Target, a DUF3088 family protein from Permianibacter (possibly one domain of it): MERETLFLLSPNFADTKVGPIPFFCIHCAAVEGMLSYFPELQQLLEVKRIAFPRPRPEVIAVLGEAHQSCPVLAVAKPHPGAQHLLKQSTETGNYFVAGPEAIAAYLAIVYGIAAAHPKMP

Starting binder, a nanobody: QVQLQESGGGLVQPGGSLRLSCAASGTGGSLEPAGWYRQAPGKERELVASIEDFDDINYAESVEGRFTISRDNVKNTLYLQMNSLKPEDTAMYYCRDFERRSWGQGTQVTVSS

Modelled complex:
Amino acid sequence: MERETLFLLSPNFADTKVGPIPFFCIHCAAVEGMLSYFPELQQLLEVKRIAFPRPRPEVIAVLGEAHQSCPVLAVAKPHPGAQHLLKQSTETGNYFVAGPEAIAAYLAIVYGIAAAHPKMP
Amino acid sequence: QVQLQESGGGLVQPGGSLRLSCAASGTGGSLEPAGWYRQAPGKERELVASIEDFDDINYAESVEGRFTISRDNVKNTLYLQMNSLKPEDTAMYYCRDFERRSWGQGTQVTVSS
Repeated sequence: MERETLFLLSPNFADTKVGPIPFFCIHCAAVEGMLSYFPELQQLLEVKRIAFPRPRPEVIAVLGEAHQSCPVLAVAKPHPGAQHLLKQSTETGNYFVAGPEAIAAYLAIVYGIAAAHPKMP
Repeated sequence: QVQLQESGGGLVQPGGSLRLSCAASGTGGSLEPAGWYRQAPGKERELVASIEDFDDINYAESVEGRFTISRDNVKNTLYLQMNSLKPEDTAMYYCRDFERRSWGQGTQVTVSS
């Protein structure tokens, strides 16, 4: 992959197991907020907004069936300063960063945005 | 290689509770992502609950509100708290490490009056 790929769920999705109203993913919303605060990221990353229901074929193609949770950042090459944040798919061999807190830390280290404050959830 | 050991199954009356445990040992096992499956006689094995990367939790509709999955990172153990048990919950319950595609041997849960 040429640019690291950020997978986010599109908002206003249905989940009939929970209820009849539209939902959004609060964790993806946190990462959307990072893109809003640091808009240069949208040109540096490949941002893919995907549908909520599983299977999520675009994520599976990169990270395998075991790692479909969003938000997730698929990593092109291991970065020495960020290795503690990386997980690796056994199925595809690709590295990734899962969840909004780890993604925020990765973006600060690798992309140079401001770090998430350690005392603010 | 990861080795998975389930425990906590047994015979219980309808409305009762059980807590299943799955202890992981061996190299590389993290139980993240992981889940619980069950298989009743003559039926296919079905996902009951999963806990995925960064604690993304999912439940089958048939158990929503009655079962709770959790994980203890220190003990490397996956749990399934089962409340308000019904005869329909009778099955062999299996733990699975999704990354390693590993299964435990299973623990039997029997709910009968």

Residues are numbered straight along each chain as shown. The site on the target combines helix residues His27 and Pro100, strand residues such as Lys87, Phe96 and Ala98, and loop residues including Lys17, Arg54, Ala66 to Pro71, Thr90 and Glu91. It offers positive charge at Lys17, Arg54 and Lys87, beside a less polar patch around Pro71, Ala98 and Pro100. The binder meets it with all three of its variable loops, CDR1, CDR2 and CDR3.

Structures and outcomes alike are computed by a structure prediction model; no assay has measured any of them. Each design below is compared with the best design so far, and its substitutions are carried forward only if it is predicted to improve on that design.

### N58Y

In CDR2, the binder's Asn58 only grazes the target's Arg54. Does a large aromatic side chain do better here?

Prediction: the design is expected to be a weaker binder. Tyr58 makes slight contact with the target's Lys17 instead, while the neighboring Asp56 loses its salt bridge with Arg54 and its contacts with Ser69. The bulkier ring may disturb its neighbor, though the contacts alone cannot prove it.

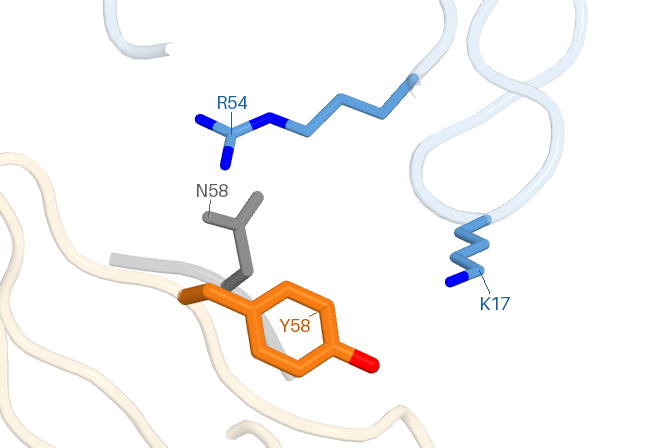
N58Y in close-up, with the old side chain in gray, the new one in orange and target residues Lys17 and Arg54 in blue. Throughout, dashed lines are the polar contacts of just the one model drawn; only those that persist from model to model count as bonds in the text.

### F54S/R100S

Phe54, in CDR2, lies against the target's His27, Ser69, Cys70, Pro71, Ala98, Gly99 and Pro100. Arg100, in CDR3, just reaches Thr90. What happens when both become serine?

Prediction: affinity falls sharply. The model no longer places the binder dependably, so no new contacts can be read. Serine is probably too small and polar to replace Phe54's broad contact, but the two substitutions are not separated.

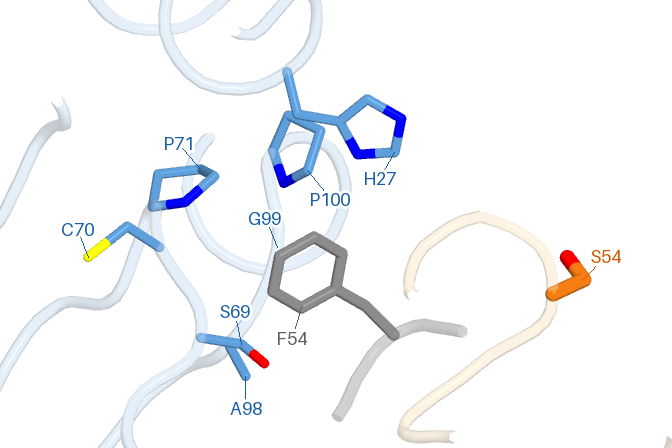
F54S laid onto the earlier design's pose, near target residues His27, Ser69, Cys70, Pro71, Ala98, Gly99 and Pro100.

### E99S

Glu99, in CDR3, hydrogen-bonds to the target's His67 and Thr90, including Thr90's backbone, and rests against both residues. Can the smaller serine take over?

Prediction: the effect is strongly negative. The modelled complex loses its well-defined arrangement. Serine is shorter and uncharged, so it likely cannot reproduce what Glu99 does.

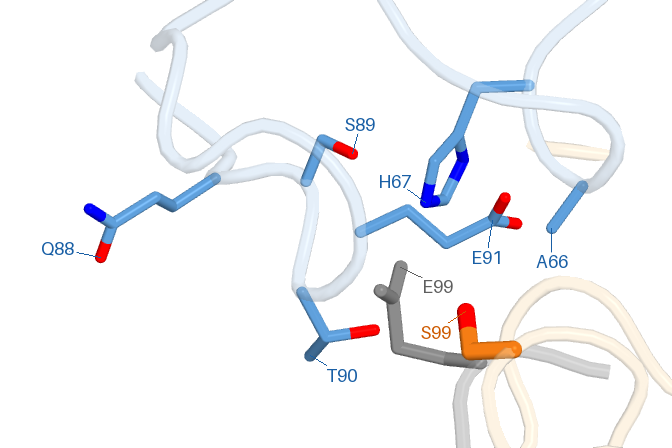
E99S in close-up, with target residues Ala66, His67, Gln88, Ser89, Thr90 and Glu91.

### D53A/F54Y

Asp53, in CDR2, forms a salt bridge with the target's Lys87, hydrogen-bonds to His67 and touches Ala98. Phe54 beside it covers the patch from His27 to Pro100. Does the pair work as alanine and tyrosine?

Prediction: this design is expected to bind much more weakly. No reliable placement emerges for either new side chain. Alanine cannot pair with Lys87, which may be part of the loss; the share due to Tyr54 is unknown.

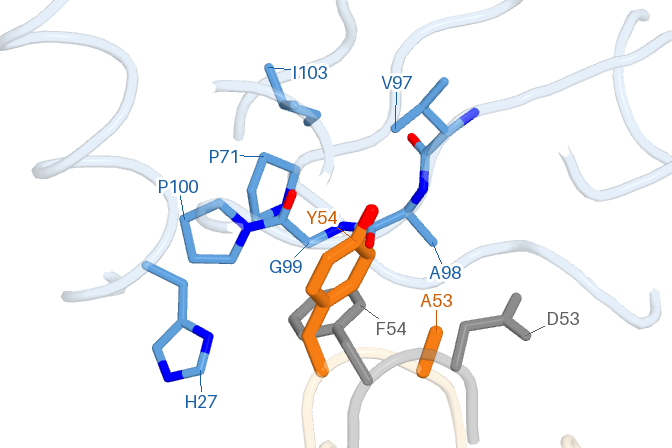
D53A and F54Y laid onto the earlier design's pose, near target residues His27, Pro71, Val97, Ala98, Gly99, Pro100 and Ile103.

### E99R

Glu99 again starts with its hydrogen bonds to the target's His67 and Thr90. What if its negative charge becomes positive?

Prediction: the substitution is expected to hurt badly. The model cannot settle on an interface. Arginine reverses the charge and adds length, and either could upset a spot that suits glutamate.

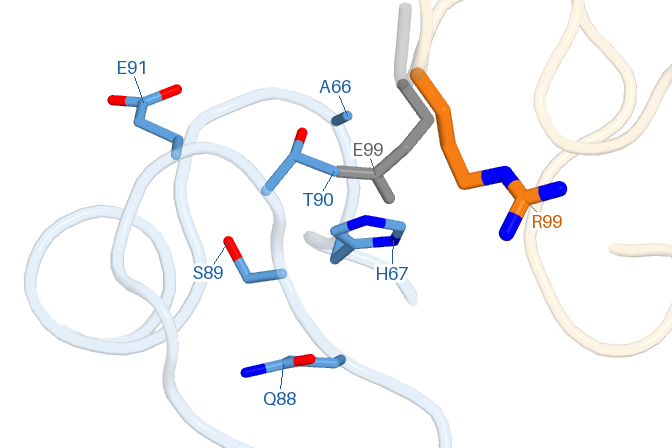
E99R in close-up, with target residues Ala66, His67, Gln88, Ser89, Thr90 and Glu91.

### F54L/N58Y

Phe54 keeps its wide contact with the target's nonpolar patch, and Asn58 its faint touch on Arg54. Can leucine serve at 54 while tyrosine sits at 58?

Prediction: predicted affinity drops by a large margin. The new side chains have no trustworthy positions. Leucine is nonpolar but lacks an aromatic ring, which may matter; N58Y is also predicted to hurt by itself, so the blame may be shared.

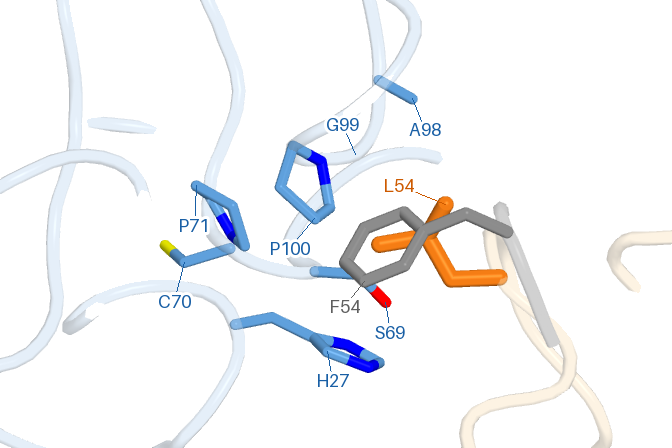
F54L in close-up, with target residues His27, Ser69, Cys70, Pro71, Ala98, Gly99 and Pro100.

### E52D/D53L

Glu52, in CDR2, forms a salt bridge with the target's Arg54 and a hydrogen bond to Ser69. Asp53 pairs with Lys87 and bonds to His67. Does a shorter acid next to a nonpolar leucine suit them?

Prediction: the design is a far weaker binder in the model's view. Its pose is too uncertain to assign contacts. Leu53 has no charge to offer Lys87, a likely cost, but the effect of shortening Glu52 stays hidden.

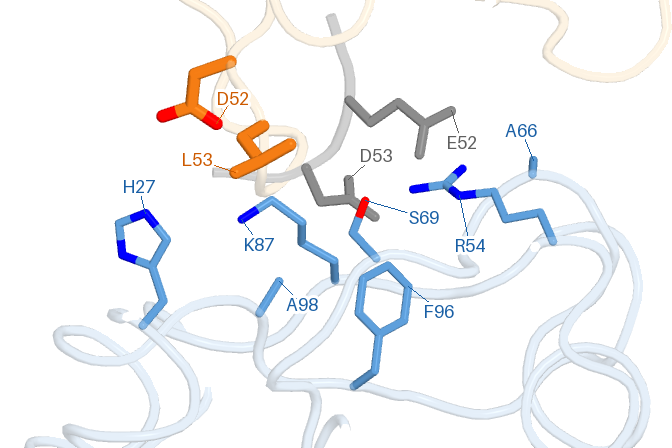
E52D and D53L in close-up, with target residues His27, Arg54, Ala66, Ser69, Lys87, Phe96 and Ala98.

### D53Y/F54R

The same Asp53 and Phe54 now become tyrosine and arginine. Can an aromatic group and a positive charge trade places with an acid and an aromatic group?

Prediction: a large loss of affinity is expected. Neither replacement finds a dependable seat on the target. The exchange removes the negative partner of the target's Lys87 and puts charge where Phe54 met a largely nonpolar patch, a plausible double mismatch.

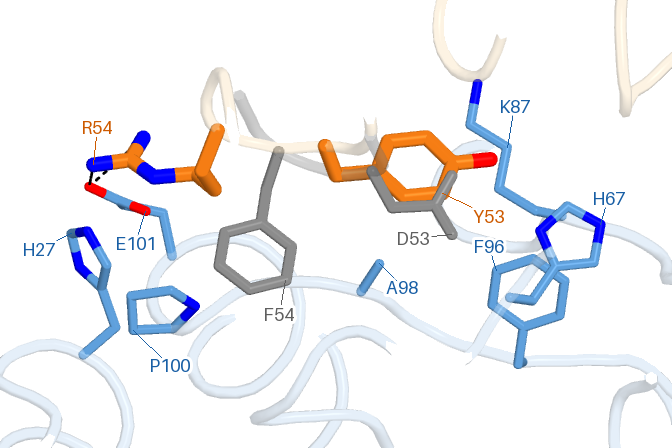
D53Y and F54R in close-up, with target residues His27, His67, Lys87, Phe96, Ala98, Pro100 and Glu101.

### F98N

Phe98, in CDR3, has only a marginal contact with the target's Ala66. Is a smaller, polar asparagine better or worse there?

Prediction: the design is predicted to bind more tightly, and F98N is carried forward. Asn98 still only brushes Ala66, while the binder's Arg101 now also rests against the target's Glu91. A large nonpolar ring with so little to cover may be a poor use of the position, but the contacts explain the gain only in part.

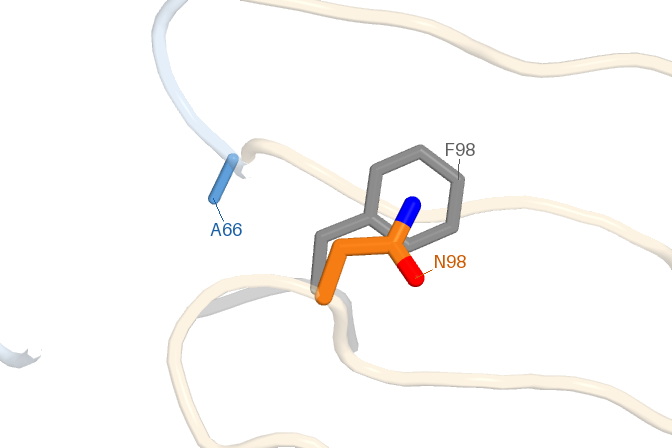
F98N in close-up, with target residue Ala66.

### E52P

In the best design so far, now carrying Asn98, Glu52 still holds the target's Arg54 by a salt bridge and Ser69 by a hydrogen bond. What does proline do in its place?

Prediction: the effect is strongly negative. The modelled interface becomes unreliable. Proline has neither the charge for Arg54 nor a polar side chain for Ser69, which probably accounts for at least part of the fall.

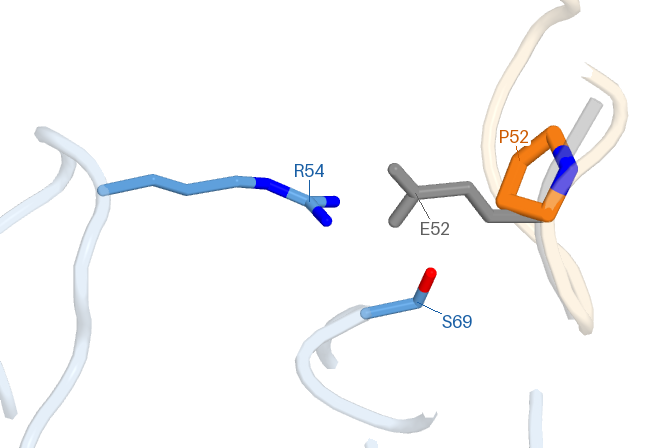
E52P in close-up, with target residues Arg54 and Ser69.

### D53Q

Asp53 hydrogen-bonds to the target's His67, forms a salt bridge with Lys87 and lies against His67 and Ala98. Glutamine is polar too, but neutral. Is polarity enough?

Prediction: apparently not, since affinity is predicted to fall steeply. The model gives no firm position for Gln53. With only this residue changed, the missing negative charge opposite Lys87 is a reasonable suspect.

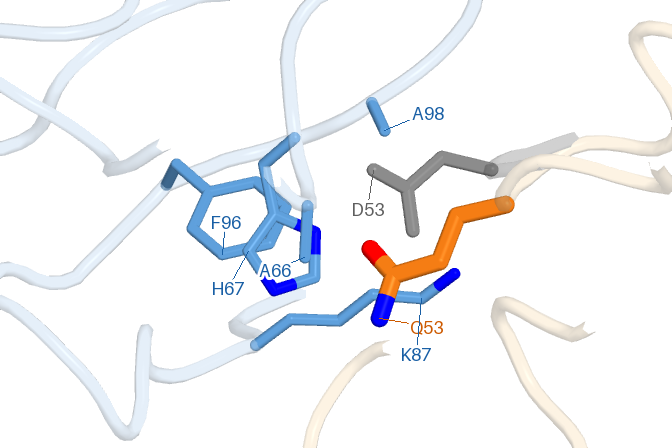
D53Q laid onto the earlier design's pose, near target residues Ala66, His67, Lys87, Phe96 and Ala98.

### D53Q/N98L

Here D53Q returns together with leucine at 98, where Asn98 merely skims the target's Ala66. Does a nonpolar residue in CDR3 change the picture?

Prediction: this design too is expected to be a much weaker binder. Its contacts cannot be read with confidence. D53Q alone already brings a large predicted loss, so this result says little about Leu98.

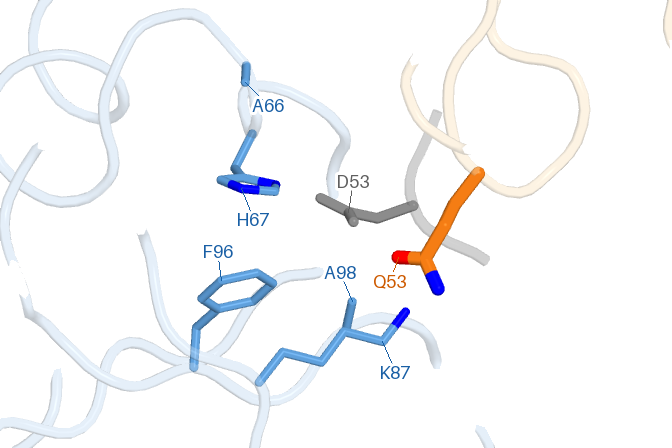
D53Q in close-up, with target residues Ala66, His67, Lys87, Phe96 and Ala98.

### F54M/D56L

Phe54 covers the nonpolar patch, and Asp56, also in CDR2, forms a salt bridge with the target's Arg54 and both bonds to and rests on Ser69. Can two flexible nonpolar side chains replace them?

Prediction: the pair is expected to hurt greatly. No steady arrangement is found. Leu56 cannot pair with Arg54, and Met54 lacks the aromatic ring; either may contribute, and the design does not tell them apart.

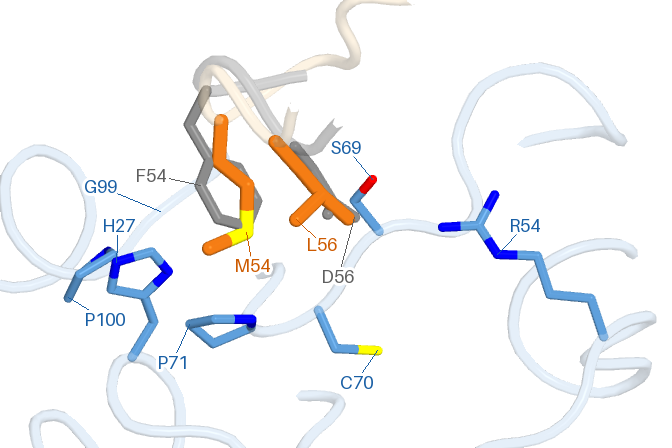
F54M and D56L in close-up, with target residues His27, Arg54, Ser69, Cys70, Pro71, Gly99 and Pro100.

### P33V/Y59D

Pro33, in CDR1, touches the target's Ala66 and His67. Tyr59, in CDR2, uses its backbone to hydrogen-bond to Lys17. What follows if they become valine and aspartate?

Prediction: affinity rises, and both substitutions are carried forward. Val33 keeps Ala66 but gives up His67, Asp59 only lightly meets Lys17, and the binder's Asn58 now rests against Arg54. A negative charge near Lys17 may be favorable, but the direct contacts do not clearly explain the gain, nor show which substitution brings it.

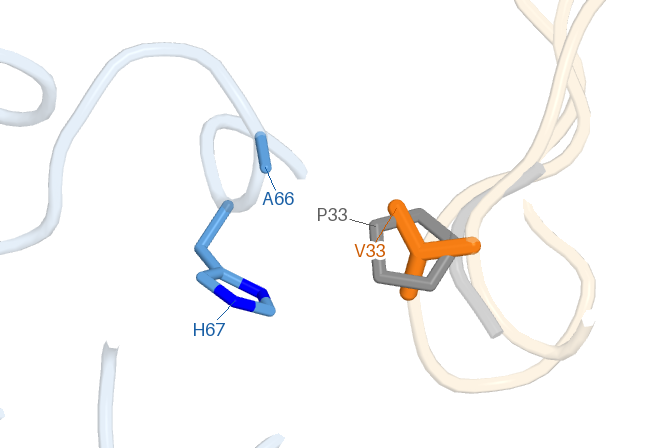
P33V in close-up, with target residues Ala66 and His67.

### D53F/D59Y

In the best design so far, Asp53 also reaches the target's Phe96, besides His67, Lys87 and Ala98. Asp59 has its light contact with Lys17. Could aromatic residues at both positions do more?

Prediction: the design is expected to bind far less tightly. The model offers no dependable pose. Losing the acid that pairs with Lys87 is a likely factor, while restoring Tyr59 has an unknown share.

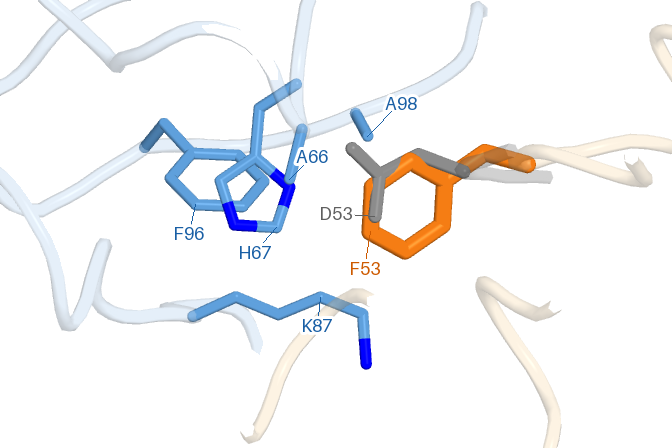
D53F in close-up, with target residues Ala66, His67, Lys87, Phe96 and Ala98.

### E99N

Glu99 hydrogen-bonds to the target's His67 and Thr90, including Thr90's backbone, and rests on Thr90. Is asparagine, polar but shorter and neutral, an adequate stand-in?

Prediction: the design is predicted to bind more weakly. This time the interface can be read: Asn99 has only faint contact with His67 and Thr90, and the hydrogen bonds are gone. Its shorter side chain probably reaches less well.

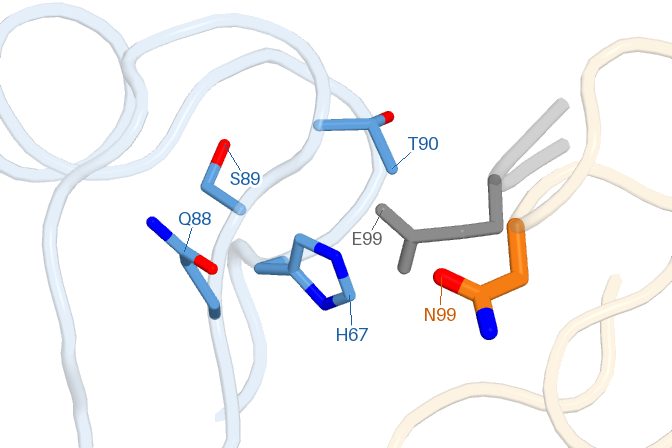
E99N in close-up, with target residues His67, Gln88, Ser89 and Thr90.

### F54L/D56E

Phe54 spans the patch from the target's His27 to Pro100, and Asp56 holds Arg54 and Ser69. Leucine keeps the first nonpolar, and glutamate keeps the second acidic. Do these milder exchanges preserve binding?

Prediction: a weaker binder is expected. Glu56 retains the salt bridge with Arg54 and the hydrogen bond to Ser69, but Leu54 reaches only Ala98 and Gly99, and the binder's Asp53 loses its contacts with Phe96 and Ala98. The smaller nonpolar surface at 54 may be to blame, though the pair is not separated.

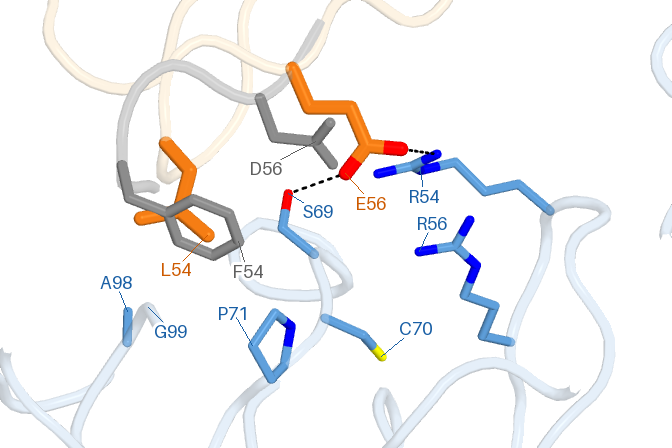
F54L and D56E in close-up, with target residues Arg54, Arg56, Ser69, Cys70, Pro71, Ala98 and Gly99.

### D53F/N58Y

Asp53 has its salt bridge with the target's Lys87, its bond to His67 and its contacts with Phe96 and Ala98, while Asn58 rests on Arg54. Can two aromatic side chains gain more surface?

Prediction: the effect is strongly negative, even though contacts are gained. Phe53 lies against Lys87, Phe96 and Ala98, Tyr58 stays on Arg54, and the binder's Val33 and Glu52 now touch His67, with Glu52 also bonding to the backbone of Gln68. Added surface seemingly does not repay the lost charge pairing at 53.

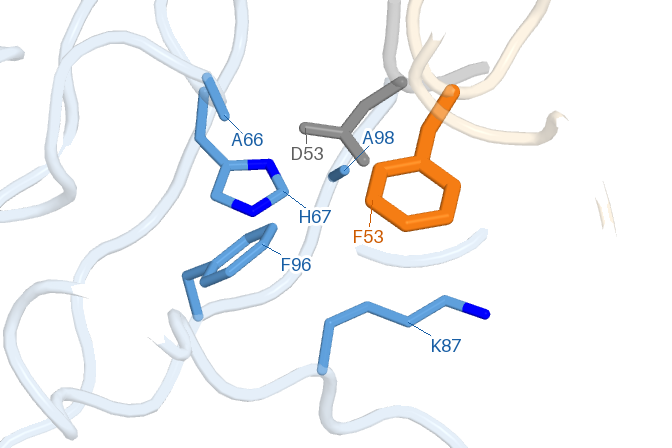
D53F in close-up, with target residues Ala66, His67, Lys87, Phe96 and Ala98.

### D53N/F54P

Asparagine resembles Asp53 in size but is neutral; proline is nonpolar like Phe54 but far smaller. Do these partial likenesses keep the contacts with Lys87 and the nonpolar patch?

Prediction: affinity is expected to fall heavily. Asn53 bonds to the target's Ser69 rather than His67, and Pro54 has no lasting contact. The binder's Glu52 gives up its hydrogen bond to Ser69 and gains contacts with His67 and Gln68. The lost charge and lost aromatic surface both fit the result, in unknown proportions.

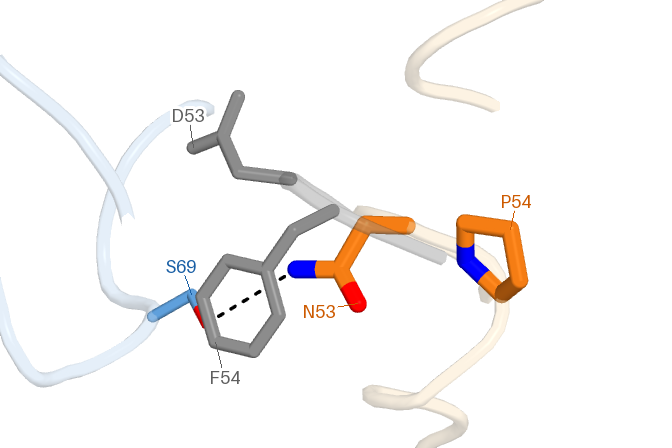
D53N and F54P, with the old binder laid onto the new pose, near target residue Ser69.

### The best design overall

The best design carries F98N, P33V and Y59D, and is predicted to bind far more tightly than the starting design. Confidence in its modelled interface is moderate.

Final binder: QVQLQESGGGLVQPGGSLRLSCAASGTGGSLEVAGWYRQAPGKERELVASIEDFDDINDAESVEGRFTISRDNVKNTLYLQMNSLKPEDTAMYYCRDNERRSWGQGTQVTVSS

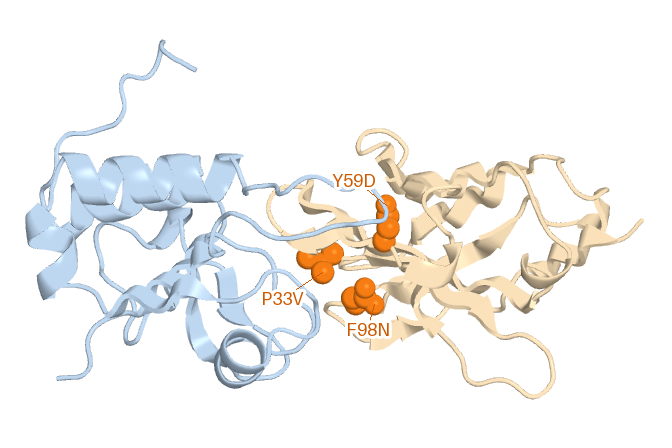
The whole final complex, with the target in pale blue, the binder in pale orange and the side chains that differ from the start as orange spheres.

### What this target wants from a binder

The predictions favor a CDR2 that is acidic around one aromatic residue. Position 53 wants aspartate, facing the target's Lys87 and His67: every design with a neutral replacement there is predicted to lose a great deal, and glutamine does so alone. Position 52 favors glutamate, for Arg54 and Ser69; proline alone is a large predicted loss, while aspartate is seen only alongside a change at 53. At 56 an acid looks suitable, since glutamate keeps the main contacts of aspartate, but both tests there also alter Phe54.

Phenylalanine is the favored choice at 54, against the patch from His27 to Pro100. Smaller, polar, charged and even tyrosine replacements all accompany predicted losses, though never as the only change. In CDR3, position 99 favors glutamate, with reach and polarity for His67 and Thr90; serine, arginine and asparagine each fall short alone. Arg101 pairs with the target's Glu91 and is untested.

Around this core, the predictions favor asparagine over phenylalanine at 98, and the combination of valine at 33 with aspartate at 59, whose separate merits are unknown. Asn58 is better left alone: tyrosine there is predicted to hurt by itself. Above all, avoid giving up the acids that face Lys87 and Arg54 in exchange for extra nonpolar surface.